Q: The target is a bacterial DUF2116 family Zn-ribbon domain-containing protein: MKKCPVCESVIVGRTDKKFCSAKCKSVHQYETRQQTEAFYLEVDRQLKINRKILKTYNYKGYTTVRKSALLNDGFNPGFFTHYWKNSRGDVYFFVYDYGFLDLKKSGKNKYLIVQWQEYMRK

The starting antibody Fv, numbered sequentially along each chain, is: VH: QVQLVQSGAEVKKPGASVKVSCKAFGYTSTNYYIHWVRQAPGQGLEWVGWINFRDGETRYAQKFQGRVTMTRDTSISTAYMELSRLRSDDTAVYYCARSEAPTPYGFESWGQGTMVTVSS VL: DIQMTQSPSSVSASVGDRVTIACQASQYISDALNWYQQRPGKAPQLLIYAADVLESGVPSRFSGSGSGTDFTLTINSLQPEDFATYYCQQYRDEPLTFGGGTKLEIK

This is the structural model for those sequences.
Amino acid sequence: MKKCPVCESVIVGRTDKKFCSAKCKSVHQYETRQQTEAFYLEVDRQLKINRKILKTYNYKGYTTVRKSALLNDGFNPGFFTHYWKNSRGDVYFFVYDYGFLDLKKSGKNKYLIVQWQEYMRK
Amino acid sequence: QVQLVQSGAEVKKPGASVKVSCKAFGYTSTNYYIHWVRQAPGQGLEWVGWINFRDGETRYAQKFQGRVTMTRDTSISTAYMELSRLRSDDTAVYYCARSEAPTPYGFESWGQGTMVTVSS
Amino acid sequence: DIQMTQSPSSVSASVGDRVTIACQASQYISDALNWYQQRPGKAPQLLIYAADVLESGVPSRFSGSGSGTDFTLTINSLQPEDFATYYCQQYRDEPLTFGGGTKLEIK
């Protein structure tokens, strides 16, 4: 007799039935995704965290903030979706619709946080 | 290097209008803001407003709302500020200044200034 | 509107001196503050943005500090070309507003 891989109940019905219910099928699919897509989910989670942090600090479409404040909140500047370069050659890294630019020159270690605008679309 | 070159000095009577131009050289993009800032003789700096050069969106200081109009012509890389119903306390040097998009702060380049004198 | 108050209104100093100029905002502006230098008969030039970030090409003898409402510009080892008028300017809220200026004169 075959048993459901999720709840271990006996499977009744067709010989090709793999789960006892639609609920157990959904639970199995969720658990399988967690195991097989671990790196994708790790990146996706960090991107969502980064976007939330950038959005939280953004004020009226732009603001500057110390890198340490963002890092302490869990921001990881290695995780972004795309970039945009202005005419001066400054490279803004975007996490979806919010971007950051590293302001290195004073040694004060700040980011400029901006919001995506349509003219940036290539 | 980016240069901003403004139109020449103007002498006007009270009640007239003035239109000052600001031409950008050495810049291949329209992704910038042109600010207008004035300085009365012997006085400090006063922000008038900005225009987004790419799409023409404007913001004016409330003090000038209804009297100022900012426009631009992308084909000749030129921004304009028109101030109407002039009065003697509008006498000032009017500067244009550029800030790099995406943010309208940090006036990195300035025109040479245009003296506007309003006298009867 | 956010009023910006500079002090002193003028200062006399010698080449090689260290000078500090203060700027106070009438309400909280975070670090949204610029400093400009204006030489006689010339347009202003941006020195510092975001309170303490030097603009490209500005000598390292210039520095800015502060956050919230109280800000300073410091010039170490004054040079002859530094004798000018200095303005702070906030960009937290519109209208953008400037301090009244500080004239730095040679002693």

A: All structures here are computer models, and every effect on binding is predicted from them rather than measured.

Q: With H: and L: marking the antibody's heavy and light chains, and target residues unprefixed, what does H:A101→L in CDR-H3 do?

A: Predicted binding is essentially unchanged. Alanine already touches the target's Y119, and the longer leucine finds no additional partner. The starting design stays.

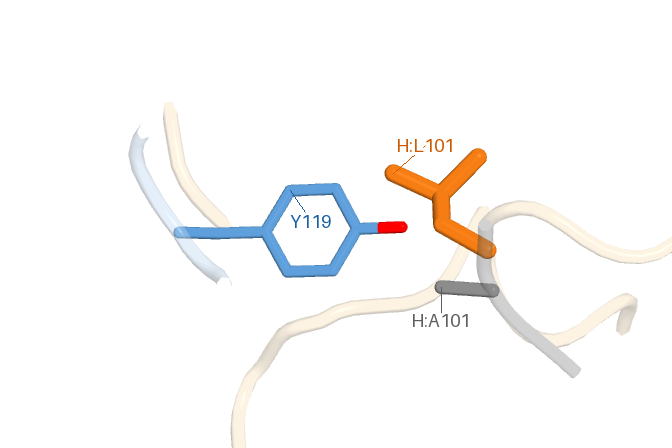
H:A101→L beside Y119, with the old side chain in gray, the new one in orange and the target in blue. Each close-up shows one of several predicted models, with close polar atoms joined by dashes; a bond that most other predictions lack is treated as absent in the text.

Q: What about H:Y105→R in CDR-H3 with L:S56→E in CDR-L2?

A: Computed binding goes down, so neither is kept. The tyrosine lies against Y62 and L112. Arginine retains L112 and forms a salt bridge with D90, but gives up Y62 and comes close to the positively charged R88. Those costs may outweigh the new salt bridge from L:E56 to K105, though the mutations are not separated.

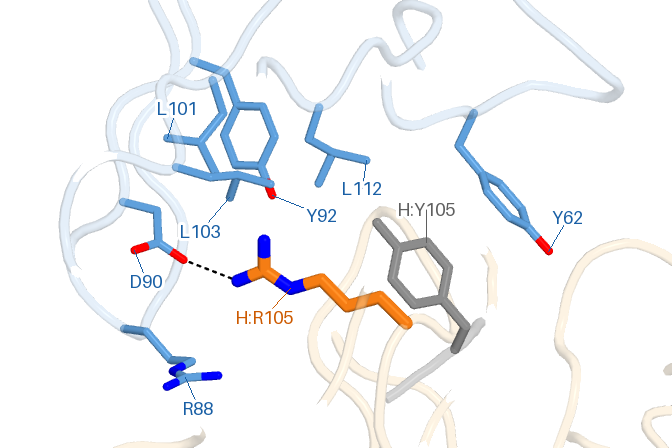
H:Y105→R among target residues including Y62, R88, D90 and L112.

Q: And H:R54→Y in CDR-H2 with H:P102→D in CDR-H3?

A: This pair is predicted to improve binding, and the mutant becomes the best design so far. Proline nestles among W84, Y92, V114 and M120, with a backbone hydrogen bond to Q117. Aspartate stays against W84 and Y92 and adds hydrogen bonds to N86 and Y92, while its backbone bonds to Y119 instead. It plausibly satisfies polar groups that proline's ring cannot. Meanwhile, H:Y54 lacks the arginine's contact with Y119, and H:E100 loses its N86 contact and hydrogen bonds to S87. This mutant alone cannot apportion the credit.

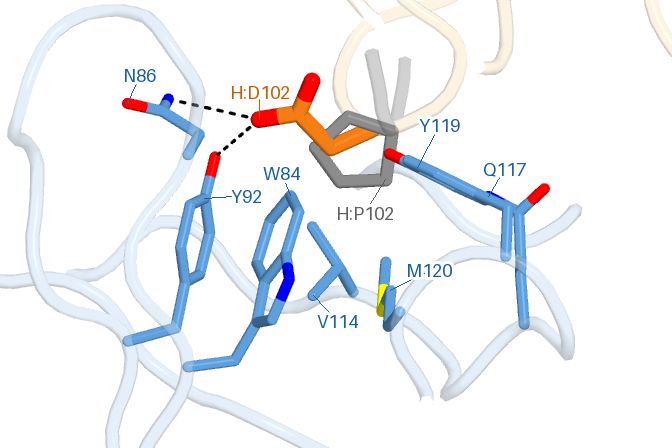
H:P102→D with the target's W84, N86, Y92, V114, Q117, Y119 and M120.

Q: How does H:N31→D in CDR-H1 fare?

A: It is predicted to impair binding and is dropped. Asparagine and aspartate both touch Y119, and H:Y54 now reaches that ring too, so the contacts do not explain the decline.

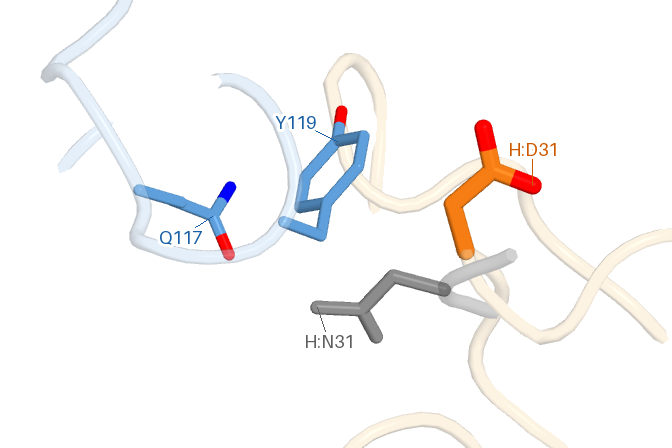
H:N31→D near the target's Q117 and Y119.

Q: What happens when H:Y105→R is paired with L:R92→N in CDR-L3?

A: Predicted binding is greatly reduced, and both are discarded. In the best design so far, H:Y105 rests against Y62 and L:R92 against Y59. The mutant cannot be placed reliably on the target, so what replaces those contacts is unknown.

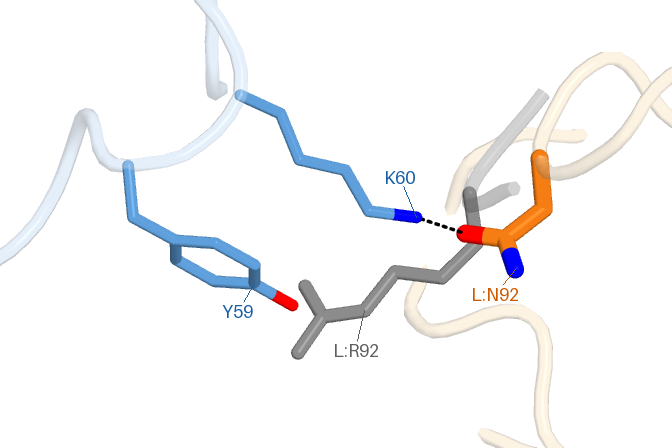
L:R92→N with the target's Y59 and K60.

Q: How about H:E100→L and H:A101→L, side by side in CDR-H3?

A: Together they are predicted to boost binding, and both are carried forward. The glutamate only grazes S87, whereas H:L100 lies against R88, whose long side chain offers nonpolar surface as well as charge. H:L101 keeps alanine's Y119 contact and backbone hydrogen bond to Q117, and H:Y54 also meets Y119. Since H:A101→L alone makes little difference to the starting design, H:L100 is the likelier contributor, but it is not tested by itself.

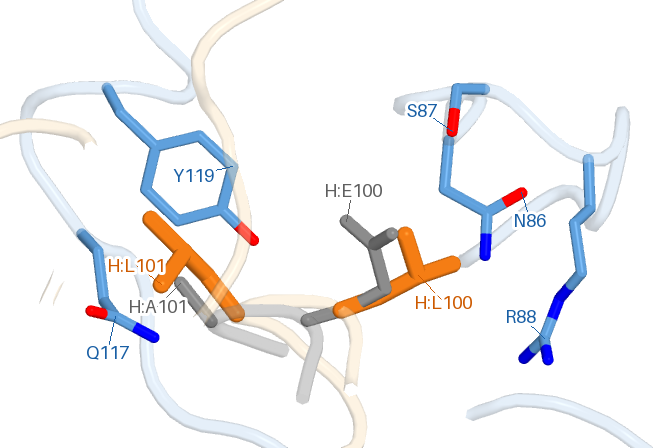
H:E100→L and H:A101→L with the target's N86, S87, R88, Q117 and Y119.

Q: What does H:D102→P, a return to the starting residue, do?

A: Computed binding goes down sharply, so aspartate stays. Proline regains V114 and M120 but forfeits the hydrogen bonds to N86, Y92 and Y119. The H:L101 bond to Q117 and the H:E108 salt bridge to R88 also vanish, while H:Y105 trades Y62 for L112 and L:V53 picks up S106. This single mutation isolates the aspartate's value, and suggests that its polar contacts help position the whole loop.

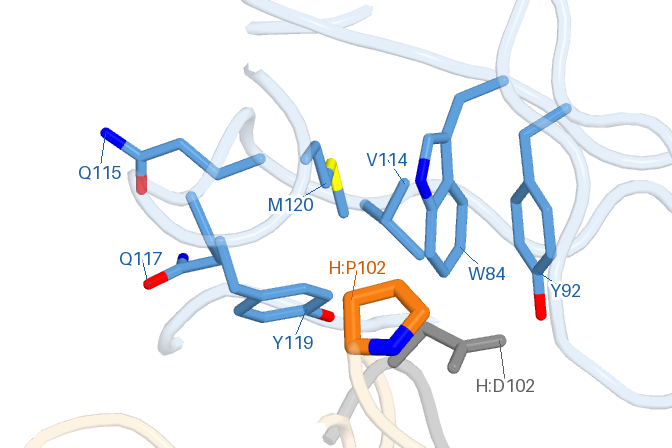
H:D102→P among target residues including W84, Y92, V114 and M120.

Q: And H:D102→L at the same position?

A: That is predicted to be very harmful, and it is not kept. The model gives no trustworthy arrangement for the complex. Leucine's side chain cannot hydrogen-bond to N86 or Y92, which fits the idea that nonpolar bulk is not enough here.

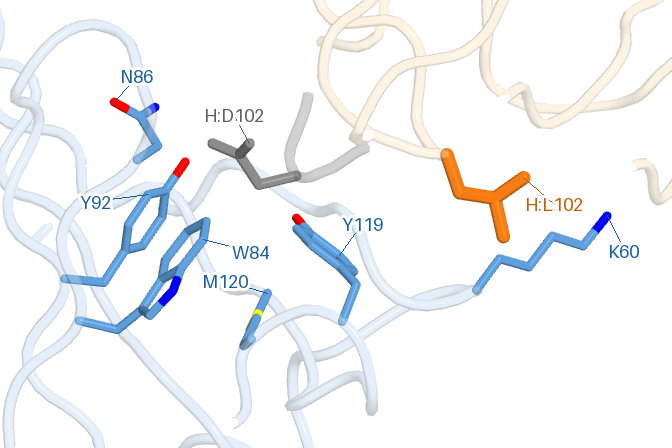
H:D102→L, overlaid on the earlier design's pose, with target residues including W84, N86, Y92 and Y119.

Q: What comes of H:L101→Y with H:P104→Y, both in CDR-H3?

A: They are predicted to diminish binding severely, so leucine and proline remain. H:L101 engages Q117 and Y119, and H:P104 leans on Y62, but the mutant's placement is too uncertain for comparison. The large rings may crowd the interface, or losing proline may loosen the loop.

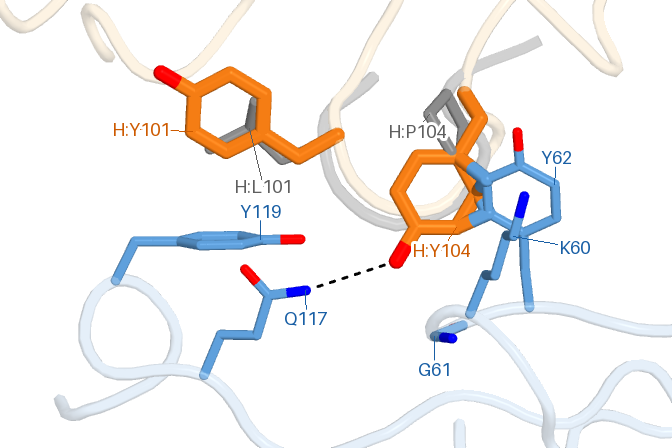
H:L101→Y and H:P104→Y with the target's K60, G61, Y62, Q117 and Y119.

Q: What does H:G106→L do, further along that loop?

A: Computed binding goes up, making this the best design so far. Glycine has no lasting contact with the target, and leucine only brushes Y62 and R88, but H:T103 gains a hydrogen bond to R88. The benefit may be indirect, with a less flexible residue steadying the loop.

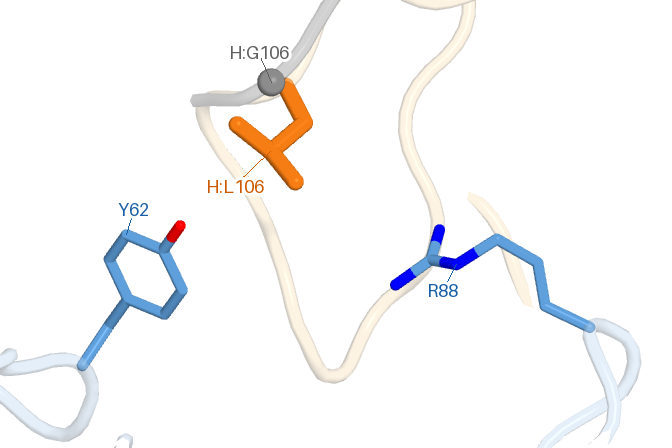
H:G106→L with the target's Y62 and R88.

Q: How does H:R54's replacement fare under H:Y54→S, combined with L:R92→T?

A: Predicted binding is much reduced, and neither mutation is retained. Serine lacks tyrosine's contact with Y119, and threonine exchanges arginine's Y59 contact for a backbone hydrogen bond to K60. L:E55 gains a salt bridge to R88, but the hydrogen bonds from H:T103 to R88 and L:D93 to Y59 disappear. The shorter side chains may leave the target's tyrosines less covered, though either mutation could be responsible.

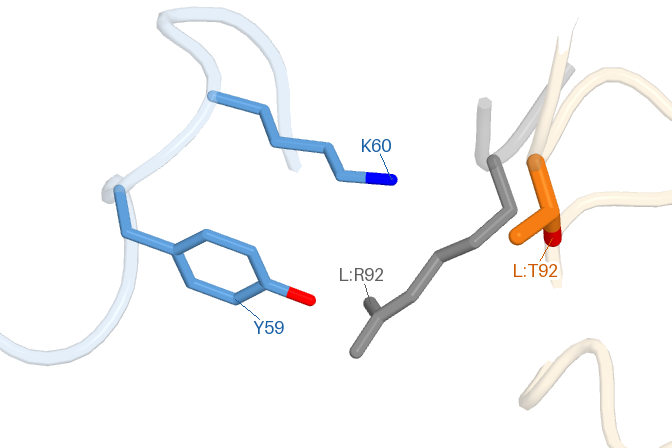
L:R92→T beside the target's Y59 and K60.

Q: With H:L106 in place, what does H:D102→P do?

A: It is predicted to impair binding heavily and is set aside, with no dependable model of the complex. In this background, aspartate makes a salt bridge to R88 as well as its hydrogen bonds to N86 and Y92, and proline's side chain can supply none of these.

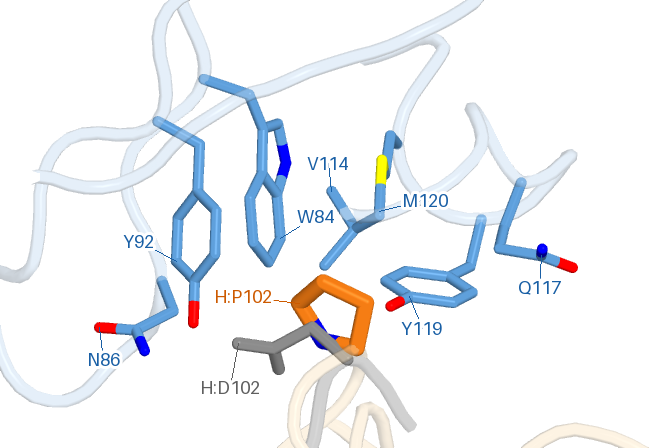
H:D102→P with target residues including W84, N86, Y92 and Y119.

Q: What about H:T103→S next door?

A: It is predicted to be harmless, without a clear gain, so threonine stays. Serine preserves the Y62 contact and the hydrogen bond to R88, and H:L106 settles against Y62. The shared hydroxyl group seems sufficient, with threonine's methyl group dispensable.

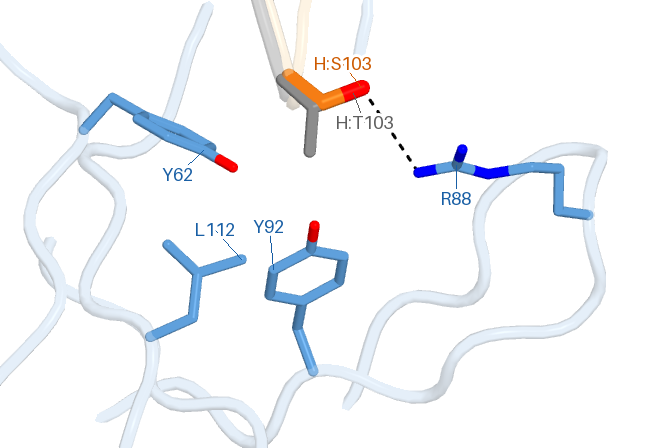
H:T103→S with the target's Y62, R88, Y92 and L112.

Q: And L:D52→G in CDR-L2 with L:R92→E?

A: Computed binding goes down steeply, and the pair is dropped. L:D52 makes a salt bridge to K110, and touches K108 while hydrogen-bonding to it through the backbone. L:R92 lies along Y59. The mutant's contacts cannot be assigned with confidence, but glycine removes a charge that suits the lysines, and glutamate may cover Y59 less well.

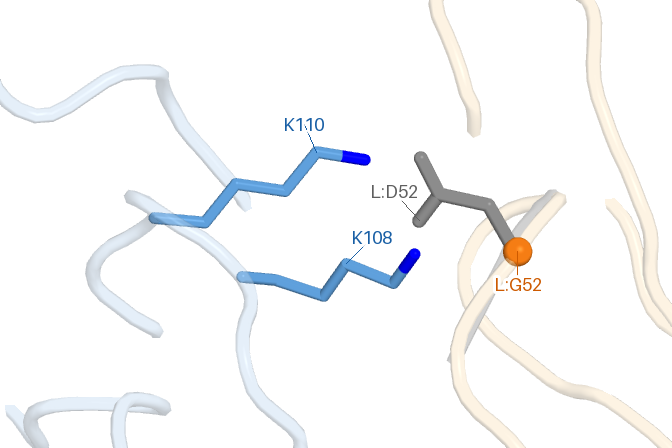
L:D52→G, overlaid on the earlier design's pose, with the target's K108 and K110.

Q: What happens with H:N31→D and H:D102→P together?

A: The combination is predicted to be strongly harmful and is not adopted. H:D31 keeps Y119 and adds a hydrogen bond to S87, H:L100 reaches N86, and proline recovers V114 and M120. However, the polar contacts of H:D102 are gone, along with the links from H:L101 to Q117, H:T103 to R88 and H:Y105 to Y62. Each mutation also lowers predicted binding alone, so both may contribute.

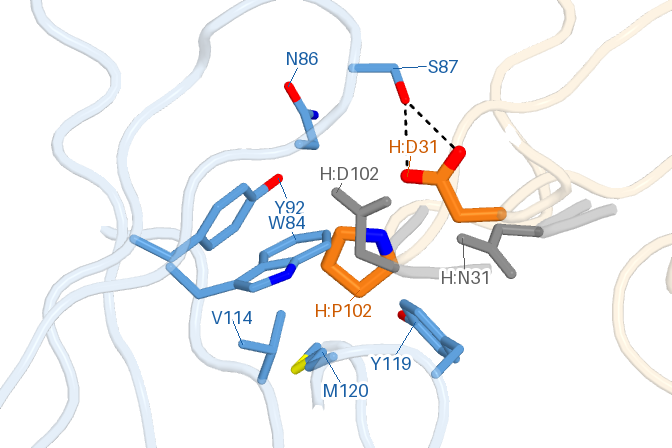
H:N31→D and H:D102→P with target residues including W84, N86, S87, Y92 and Y119.

Q: Which design is best overall?

A: The one carrying H:R54→Y, H:E100→L, H:A101→L, H:P102→D and H:G106→L. Its predicted binding is greatly improved over the start, and its interface is modelled with confidence. Its sequence is: VH: QVQLVQSGAEVKKPGASVKVSCKAFGYTSTNYYIHWVRQAPGQGLEWVGWINFYDGETRYAQKFQGRVTMTRDTSISTAYMELSRLRSDDTAVYYCARSLLDTPYLFESWGQGTMVTVSS VL: DIQMTQSPSSVSASVGDRVTIACQASQYISDALNWYQQRPGKAPQLLIYAADVLESGVPSRFSGSGSGTDFTLTINSLQPEDFATYYCQQYRDEPLTFGGGTKLEIK

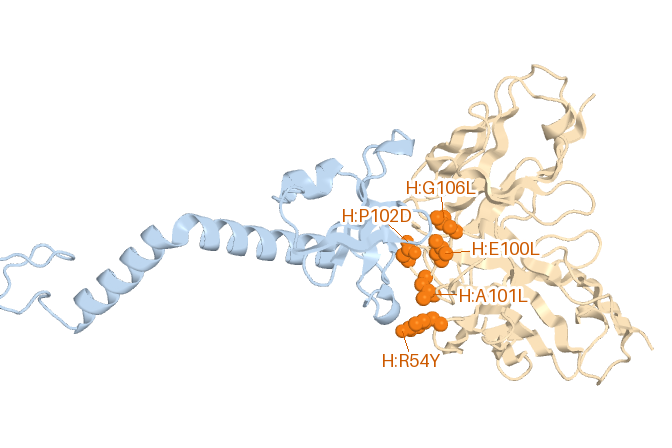
The final complex, with the target in pale blue, the antibody in pale orange and side chains that differ from the start as orange spheres.

Q: What does this target want from a binder?

A: The predictions favor an interface centered on CDR-H3. The clearest preference is for aspartate at H:102, which sits against W84 and Y92 while making polar contacts with N86, Y92 and R88. Around it, they favor leucine over glycine at H:106, probably leucine at H:100 beside R88, and accept either small hydroxyl residue at H:103. H:P104, H:Y105 and L:Y91 cover Y62, while H:N31, H:Y54 and H:L101 gather around Y119.

Acidic residues meet the target's positive charges: H:E108 pairs with R88, L:D31 and L:D52 with K110, and L:D93 with K60, next to L:R92 on Y59.

The predictions argue against proline or leucine at H:102 and aspartate at H:31. On the weaker evidence of paired mutations, they also discourage arginine at H:105, tyrosines at H:101 and H:104, serine at H:54, glycine at L:52 and replacing L:R92.